# Redesigning an antibody against the NADPH oxidase activator PB1 domain

The target is the PB1 domain of NADPH oxidase activator from *Dictyostelium discoideum*.

Target sequence: KITLKVFYKDRRLIQIPVPCNLSTFIQKIELKFEITISDKFSLSFQLDGEENEINSQVQLDKMICMEINEINVKDI

Starting antibody Fv, heavy chain (HC) and light chain (LC), each numbered sequentially: VH: QVHLQQSGAELMKPGASVKISCKATGYTGRRYLLEWVKQRPGHGLEWLGEIMMGGDFIHYNEKFKGKATFTTDTSSNTAYMQLSSLTSEDSAVYYCSRSPGTRGMNYWGQGTSVTVSS VL: DIVMTQATPSIPVTPGESVSISCRSNKSPVSPNRQRRLYWFLQRPGQSPRLLIFRLSSRASGVPDRFSGSGSGTAFTLRISRVEAADVGIYFCLQPFNDTFTFGAGTKLELK

Backbone model:
């Protein structure tokens, strides 16, 4: 398990298993913030100064393997 | 600063396999991504995929799955790419590259020429 | 799949001219990260590619201001003012999409 700092209007903590399926990851964010993640939301992390969207299992795996633990959620 | 040193040119026969290396020196960090890129004359640049040094992450371009295999040796800070079942289509210059900071693919190895002769 | 098209394979130029190199994608770059992640590289004869422009219009370190990038929708342009002999080589555009990198086929800039 790892702890992620997730920012959506405020900062909250979630725990995710390692490895983590994209659907499980999204569900934990949805439960924590009482929202429904859809095309109206962007989930991202910073890598090497660039924002990387988490919209696939590859992107989620990359974040976890880089030991990045800060995530931004934004309304579109 | 980062420097990427690749292994030397390879002359190969069809059907063989070849393994080329990319050694990183300088400020690389604990975990970083290396990109592999193929260049044939008249075909431009093609991204083969990426591998993480220091972590368990590989992402292949679907076009090159089964052709290219990426590995690393973290103790020597060296990445490897193996090309299998070589054909004339594999004759190319192969680059490794790394993108520290905000600059994308900003550091490139010198390239490794692979020539597959009949 | 993303396809990046550089329709002009070669552009002959005279030193001092201004030129534009075009790149088009087959998909709209409606990027959720709000930045247009379009890169330009120059590969001089016998050399590795070198970054010129990142994030559509930002110049990499050491790149003169006569190089500028722009774009709208699926069309992107690298503009080179006052071309010099040192600018000859092949120019590639690159767009990351879902962490897959797709290069254009390249546009060669040659002296007349």
């Amino acid at each position: 398990k790892i702890t992620l700092k997730v920012f959506y209007k405020d900062r909250r903590l979630i725990q995710i298993p390692v490895p983590c399926n994209l659907s499980t990851f999204i569900q934990k964010i949805e439960l924590k913030f009482e929202i429904t993640i859809s095309d109206k939301f962007s989930l991202s992390f910073q890598l090497d100064g660039e924002e990387n969207e988490i919209n696939s299992q590859v992107q989620l795996d990359k974040m976890i393997c880089m030991e990045i633990n800060e995530i931004n959620v934004k309304d579109i | 600063q980062v420097h990427l040193q690749q292994s030397g040119a390879e002359l190969m026969k069809p059907g063989a396999s070849v393994k080329i290396s990319c050694k990183a020196t300088g400020y690389t960090g604990r975990r970083y991504l290396l990109e592999w890129v193929k260049q044939r004359p008249g075909h431009g640049l093609e991204w083969l995929g990426e591998i993480m040094m220091g972590g368990d992450f590989i992402h292949y371009n679907e076009k090159f799955k089964g052709k290219a295999t990426f590995t690393t040796d973290t103790s020597s800070n060296t990445a490897y790419m193996q090309l299998s079942s070589l054909t004339s289509e594999d004759s190319a210059v192969y680059y490794c590259s790394r993108s520290p900071g905000t600059r994308g693919m900003n550091y490139w190895g010198q390239g490794t020429s692979v020539t597959v002769s009949s | 799949d993303i396809v990046m098209t550089q329709a002009t394979p070669s552009i002959p130029v005279t030193p001092g001219e201004s030129v534009s190199i075009s790149c088009r994608s087959n998909k709209s770059p409606v990027s959720p990260n709000r930045q247009r992640r379009l890169y330009w590289f120059l590969q001089r004869p016998g050399q590795s590619p070198r970054l010129l422009i990142f994030r559509l219009s930002s110049r990499a370190s050491g790149v003169p201001d006569r190089f500028s990038g722009s774009g709208s929708g699926t069309a992107f342009t690298l503009r080179i003012s006052r071309v010099e002999a040192a600018d000859v080589g092949i120019y590639f555009c690159l767009q990351p999409f879902n962490d897959t990198f797709t290069f254009g086929a390249g546009t060669k800039l040659e002296l007349k």

All structures and binding effects described here are computed, not measured, and may be wrong.

## 1. HC D56->N / HC G101->L

The first design changed two heavy-chain loops. D56, in CDR-H2, had only grazed the target's C65, and G101, in CDR-H3, made slight contact with D48 and G49. The interaction between the target and the D56->N/G101->L variant was predicted to suffer. Neither new side chain could be placed reliably, so the contacts don't explain the drop or say which replacement caused it. The starting binder remained the best design so far.

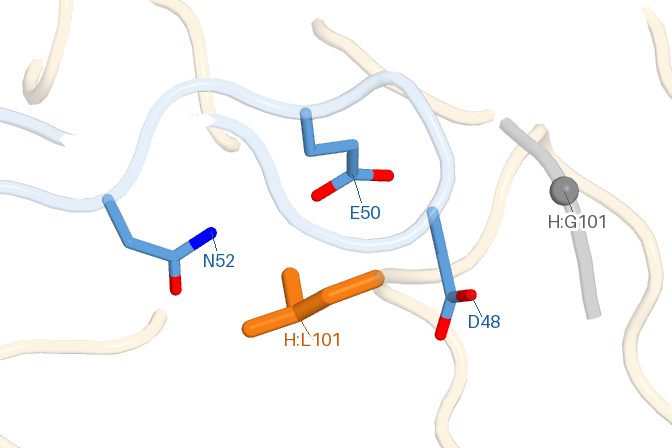
Close-up of HC G101->L laid onto the earlier design's pose, with the old side chain gray, the new one orange and target residues D48, E50 and N52 blue. Throughout, dashed lines are the polar contacts of just the one model drawn; the text follows the consensus of the predictions, so the two can differ.

## 2. HC G101->L / LC N98->H

G101->L was introduced again, now with a replacement in CDR-L3, where N98 had no lasting contact with the target. When introduced into this binder, the pair was predicted to improve binding. L101 lightly touched the target's E50 and H98 its N55, while HC S99 and the side chain of HC T102 gained hydrogen bonds to D48, the latter to its backbone. Those bonds may account for the gain, though the two replacements can't be separated. Both were carried forward.

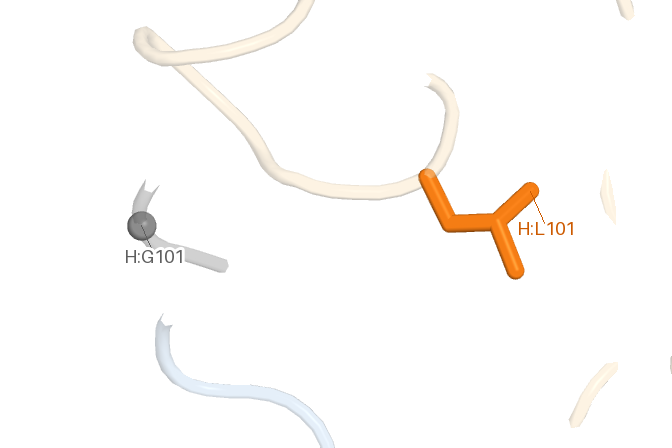
Close-up of HC G101->L, with the old binder laid onto the new pose and no target residue close enough to be drawn.

## 3. LC N33->L

N33 sits in CDR-L1, where it made marginal contact with the target's E51. We assessed N33->L alone, and the binder was predicted to underperform the best design so far. L33 did pack against E53, but both CDR-H3 hydrogen bonds to D48 disappeared, as did the contact of LC R34 with E53. The new packing probably didn't repay those polar losses. N33 stayed.

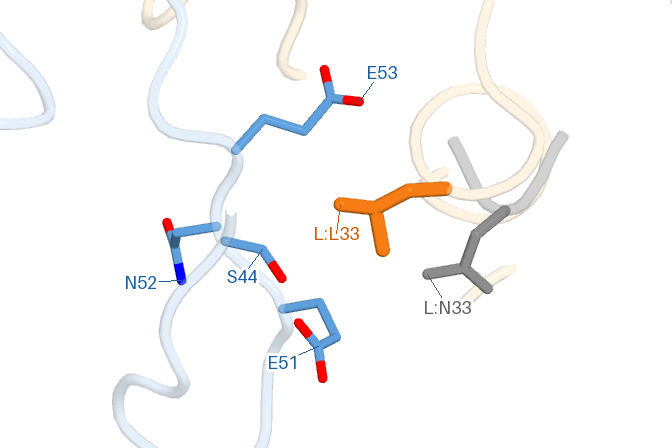
Close-up of LC N33->L near target residues S44, E51, N52 and E53.

## 4. HC L33->N / LC R37->Y

HC L33, in CDR-H1, lay against the target's K62. LC R37, in CDR-L1, came close to E51. Together, L33->N/R37->Y was predicted to disfavor complex formation strongly. Neither new side chain had a dependable position. Asparagine is more polar than leucine, and tyrosine lacks the positive charge that suits an acidic neighbor, so either change could have hurt. Both original residues were kept.

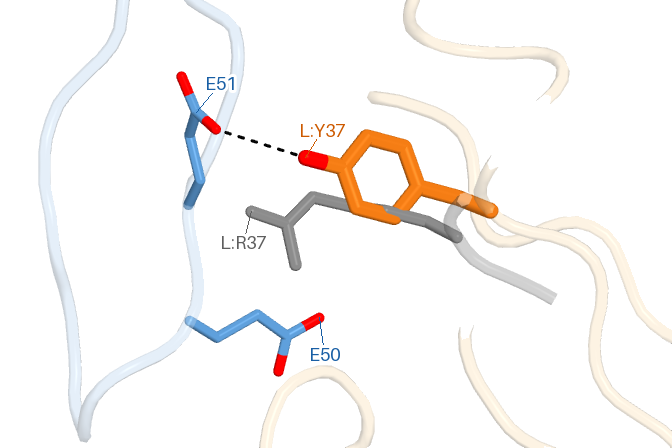
Close-up of LC R37->Y near target residues E50 and E51.

## 5. LC S31->N / LC Y39->L

Both positions are in CDR-L1. S31 packed against the target's I76, and Y39 hydrogen-bonded to its E50. The binder with S31->N/Y39->L was predicted to bind the target less avidly than the best design so far. N31 kept I76 and added a hydrogen bond to E53, but L39 had no lasting contact, and the CDR-H3 hydrogen bonds to D48 were lost. Leucine can't replace tyrosine's hydrogen bond, which may be part of the reason. Neither replacement was kept.

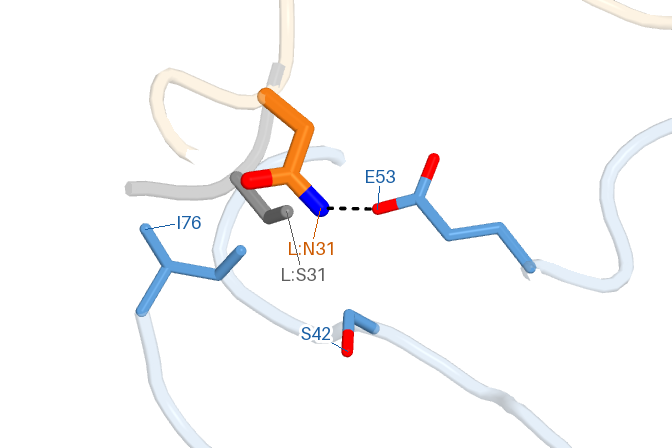
Close-up of LC S31->N near target residues S42, E53 and I76.

## 6. HC H59->I / LC H98->Q

H59, in CDR-H2, rested on the target's V58, while LC H98, from the second design, lightly touched N55. Against the target, the H59->I/H98->Q variant was predicted to perform far worse than the best design so far. Isoleucine might have been expected to suit a valine, but neither new residue settled into a reliable position, and the contacts offer no explanation. Both histidines stayed.

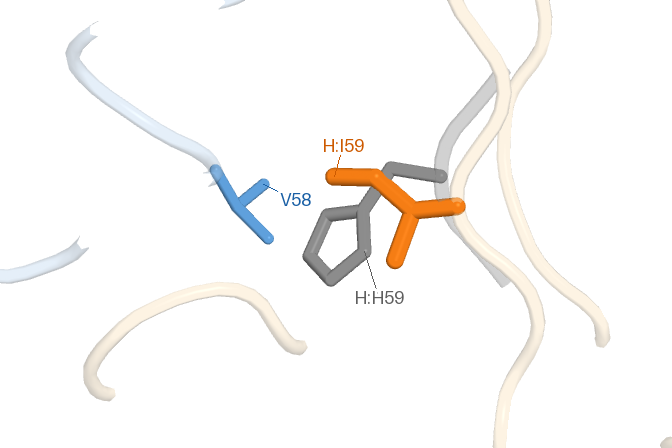
Close-up of HC H59->I near target residue V58.

## 7. HC M52->A / LC N33->L

This design brought back LC N33->L, alongside a replacement in CDR-H2. HC M52 had packed against the target's C65 and M66, and LC N33 still made only slight contact with E51. The interaction between the target and the M52->A/N33->L variant was predicted to benefit. A52 merely brushed C65, but HC L33 now reached M66, and LC L33 packed against both E51 and E53. Because N33->L had fallen short alone, the smaller A52 probably mattered, perhaps by making room for HC L33. Both replacements were carried forward.

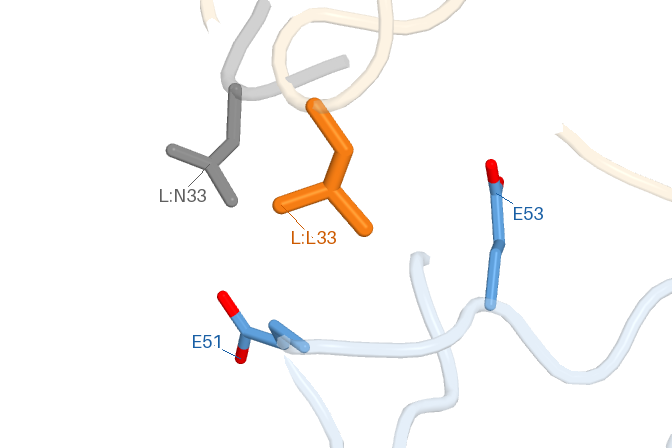
Close-up of LC N33->L near target residues E51 and E53.

## 8. HC L33->W / LC S31->R

HC L33 now packed against K62 and M66 of the target, and LC S31 hydrogen-bonded to E53. When introduced into this binder, L33->W/S31->R was predicted to impair binding badly. Neither new side chain could be positioned with any certainty. Tryptophan is hydrophobic like leucine but much bulkier, so size may have been the difficulty at HC 33. The share owed to S31->R is unknown. Neither was kept.

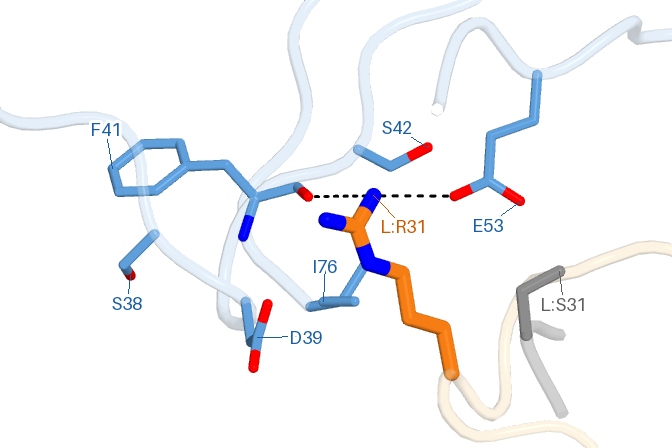
Close-up of LC S31->R near target residues S38, D39, F41, S42, E53 and I76.

## 9. LC R37->M / LC Y39->S

Both of these CDR-L1 residues engaged the target's E50, R37 through a salt bridge and Y39 through a hydrogen bond. We assessed R37->M/Y39->S, and the binder was predicted to underperform the best design so far. Neither M37 nor S39 held a lasting contact. Methionine has no charge to offer a glutamate, and serine is much shorter than tyrosine, so the loss of both links to E50 is a likely cause. R37 and Y39 stayed.

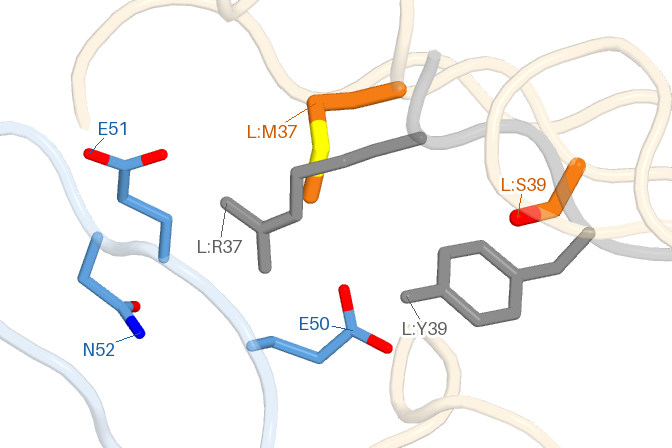
Close-up of LC R37->M/Y39->S near target residues E50, E51 and N52.

## 10. HC L33->R

This design changed HC L33 alone, the CDR-H1 residue packed against the target's K62 and M66. L33->R was predicted to disfavor complex formation strongly. R33 still packed against M66 and also reached L47, but its positive charge sat close to that of K62. Repulsion between the two is the probable reason. L33 was retained.

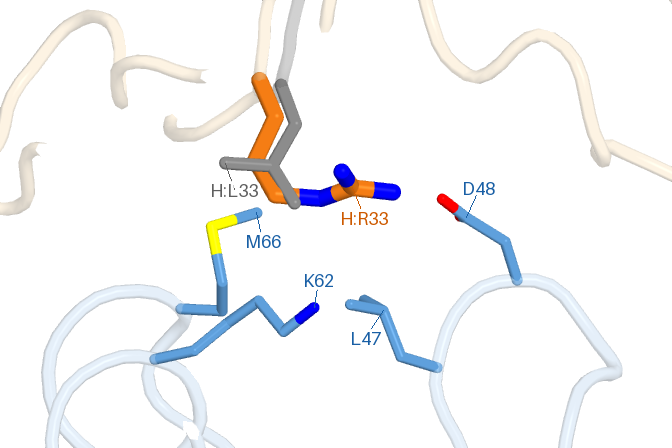
Close-up of HC L33->R near target residues L47, D48, K62 and M66.

## 11. HC T102->S

T102, in CDR-H3, packed against the target's D48, and its side chain hydrogen-bonded to that residue's backbone. The binder with T102->S was predicted to bind the target more avidly than the best design so far. S102 itself only skimmed D48, while neighboring S99 gained packing against it. The smaller side chain may have let S99 sit closer. T102->S was carried forward.

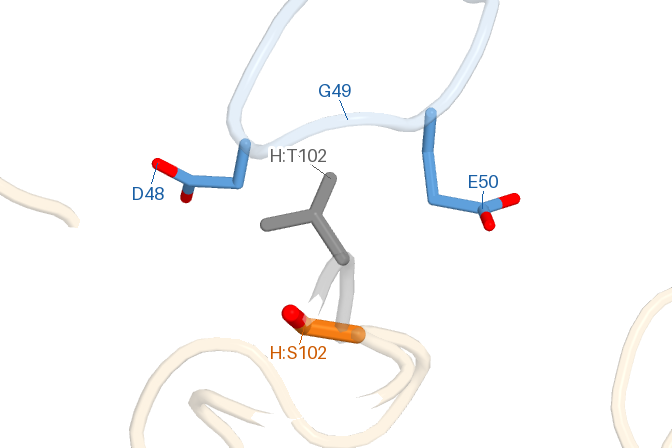
Close-up of HC T102->S near target residues D48, G49 and E50.

## 12. HC L101->H

L101, carried since the second design, packed against the target's E50. Against the target, the L101->H variant was predicted to perform worse than the best design so far. The side chain of H101 hydrogen-bonded to the backbone of D48 and packed there, but S99 lost both its hydrogen bond and its packing at D48, and HC R31 came away from C65. H101 probably displaced S99 rather than adding to it. L101 stayed.

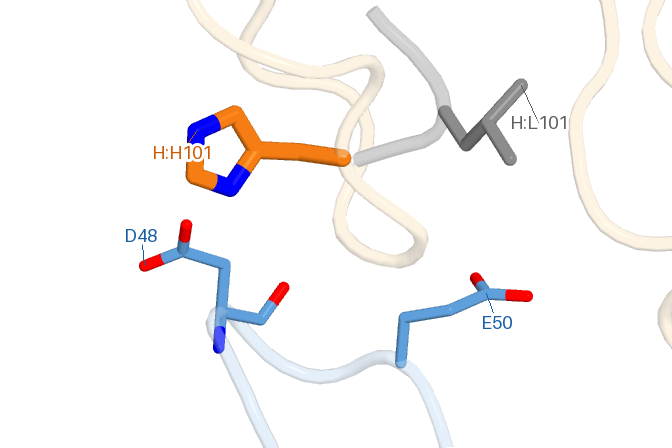
Close-up of HC L101->H near target residues D48 and E50.

## 13. HC G54->L / LC P96->D

Neither G54, in CDR-H2, nor P96, in CDR-L3, had a lasting contact with the target. The interaction between the target and the G54->L/P96->D variant was predicted to suffer greatly. L54 still touched nothing for long, and D96 came only marginally near K62. The whole binder shifted: HC L101 moved onto L47, K62 and M66, while HC L33 lost M66, F57 lost V58 and S99 lost its hydrogen bond to D48. Which replacement caused the shift is unclear. Neither was kept.

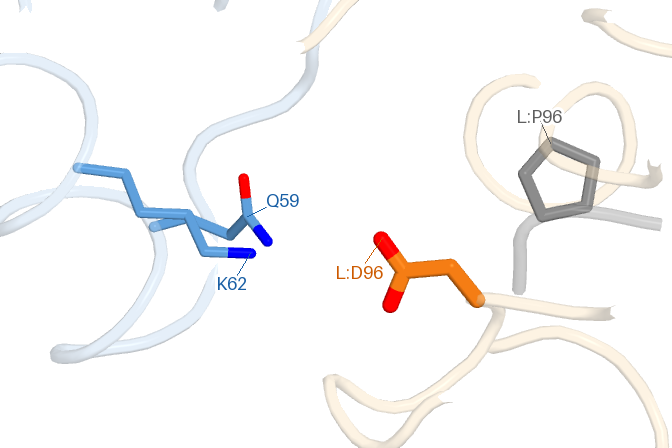
Close-up of LC P96->D near target residues Q59 and K62.

## 14. HC F57->W / LC L33->T

F57, in CDR-H2, packed against V58, D61, K62 and C65 of the target, and LC L33 against E53. When introduced into this binder, F57->W/L33->T was predicted to impair binding badly. W57 kept all four of F57's contacts, while T33 moved from E53 to S42. Elsewhere, HC R31 lost its contacts with C65 and S99 its packing on D48, although HC R98 gained a salt bridge to D48. The contacts at position 57 don't explain the result. Both original residues stayed.

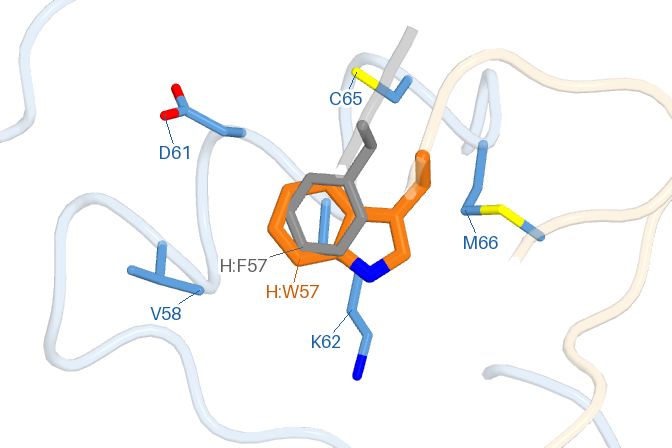
Close-up of HC F57->W near target residues V58, D61, K62, C65 and M66.

## 15. HC F57->L / LC D99->H

F57 was replaced again, this time with LC D99, a CDR-L3 residue hydrogen-bonded to the target's S56. We assessed F57->L/D99->H, and the binder was predicted to fall far behind the best design so far. L57 lost V58, and H99 packed there instead of bonding to S56. The salt bridge from LC R37 to E50 also vanished. Losing that charge pairing may have contributed, but the replacements remain entangled. Neither was kept.

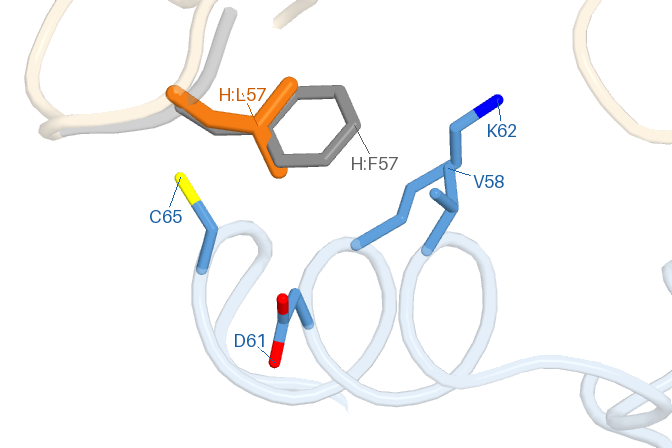
Close-up of HC F57->L near target residues V58, D61, K62 and C65.

## 16. HC F57->R / HC H59->E

Both CDR-H2 positions changed together: F57, with its four target contacts, and H59, packed against V58. F57->R/H59->E was predicted to disfavor complex formation strongly. Neither new side chain had a trustworthy position. An arginine near K62 and a charged glutamate beside V58 both look like poor matches, though their effects can't be divided. F57 and H59 stayed.

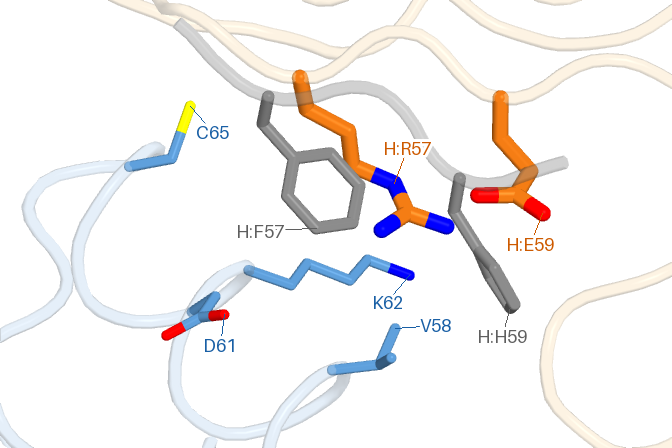
Close-up of HC F57->R/H59->E near target residues V58, D61, K62 and C65.

## 17. HC R30->I / HC S99->I

R30, in CDR-H1, formed a salt bridge with the target's E67. S99, in CDR-H3, hydrogen-bonded to D48 and packed against it. The binder with R30->I/S99->I was predicted to bind the target far less avidly than the best design so far. Neither isoleucine held a lasting contact, although S102 gained a side-chain hydrogen bond to the backbone of D48. Isoleucine can form neither the salt bridge nor the hydrogen bond, a plausible cause. Both were rejected.

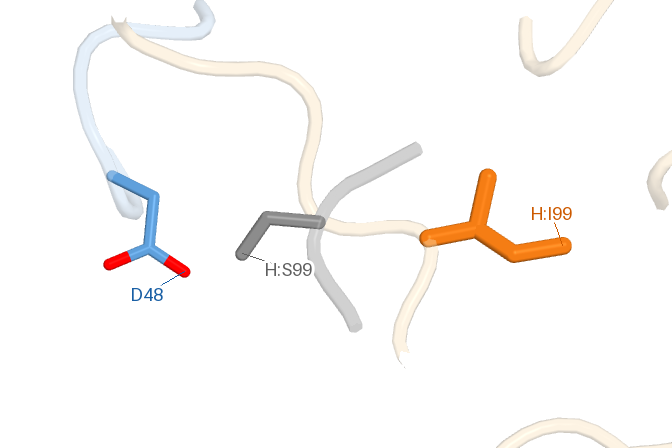
Close-up of HC S99->I near target residue D48.

## 18. HC Y32->R

Y32, in CDR-H1, made slight contact with the target's M66. Against the target, the Y32->R variant was predicted to perform far worse than the best design so far. R32 found no stable partner, and its neighbors suffered: R30 lost its salt bridge to E67, and R31 its contacts with C65. A third consecutive arginine may have disturbed the other two through charge repulsion. Y32 stayed.

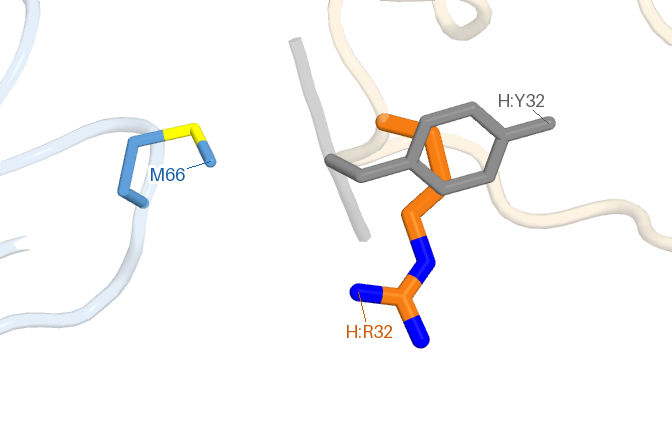
Close-up of HC Y32->R near target residue M66.

## The final design

The best design overall was the one reached with T102->S. It carries HC M52->A, G101->L and T102->S with LC N33->L and N98->H, and was predicted to bind far better than the starting antibody. Its modelled interface merits only moderate confidence.

Final antibody Fv: VH: QVHLQQSGAELMKPGASVKISCKATGYTGRRYLLEWVKQRPGHGLEWLGEIAMGGDFIHYNEKFKGKATFTTDTSSNTAYMQLSSLTSEDSAVYYCSRSPLSRGMNYWGQGTSVTVSS VL: DIVMTQATPSIPVTPGESVSISCRSNKSPVSPLRQRRLYWFLQRPGQSPRLLIFRLSSRASGVPDRFSGSGSGTAFTLRISRVEAADVGIYFCLQPFHDTFTFGAGTKLELK

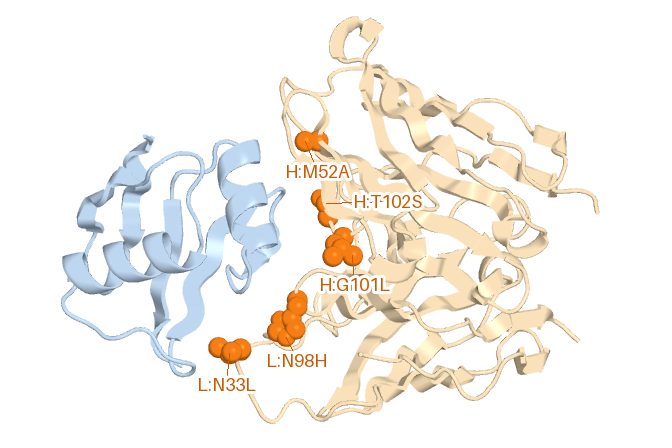
The whole final complex, with the target pale blue, the binder pale orange and the side chains that differ from the start shown as orange spheres.

## What this target wants from a binder

The predictions favor a heavy chain that covers the target's V58 to E67 region with a mix of charge and hydrophobic surface. In CDR-H1, R30 and R31 pair with E67, and L33 packs against K62 and M66. Arginine at 33 failed on its own; asparagine and tryptophan failed in company. Y32 is best left alone, since arginine there upset its neighbors.

In CDR-H2, E50 pairs with K62 but was never varied. F57 and H59 appear worth keeping, although every replacement there was tested alongside another. Tryptophan at 57 shows that preserved contacts don't guarantee a good prediction.

CDR-H3 seems to need a small polar S99 at D48, a leucine rather than a histidine at 101, and a serine at 102. On the light chain, R37 and Y39 suit the acidic E50, and L33 packs against E53, apparently with help from HC A52.

The main things to avoid are positive charge near K62, loss of the polar links to D48, E50 and E67, and any new contact that costs established ones.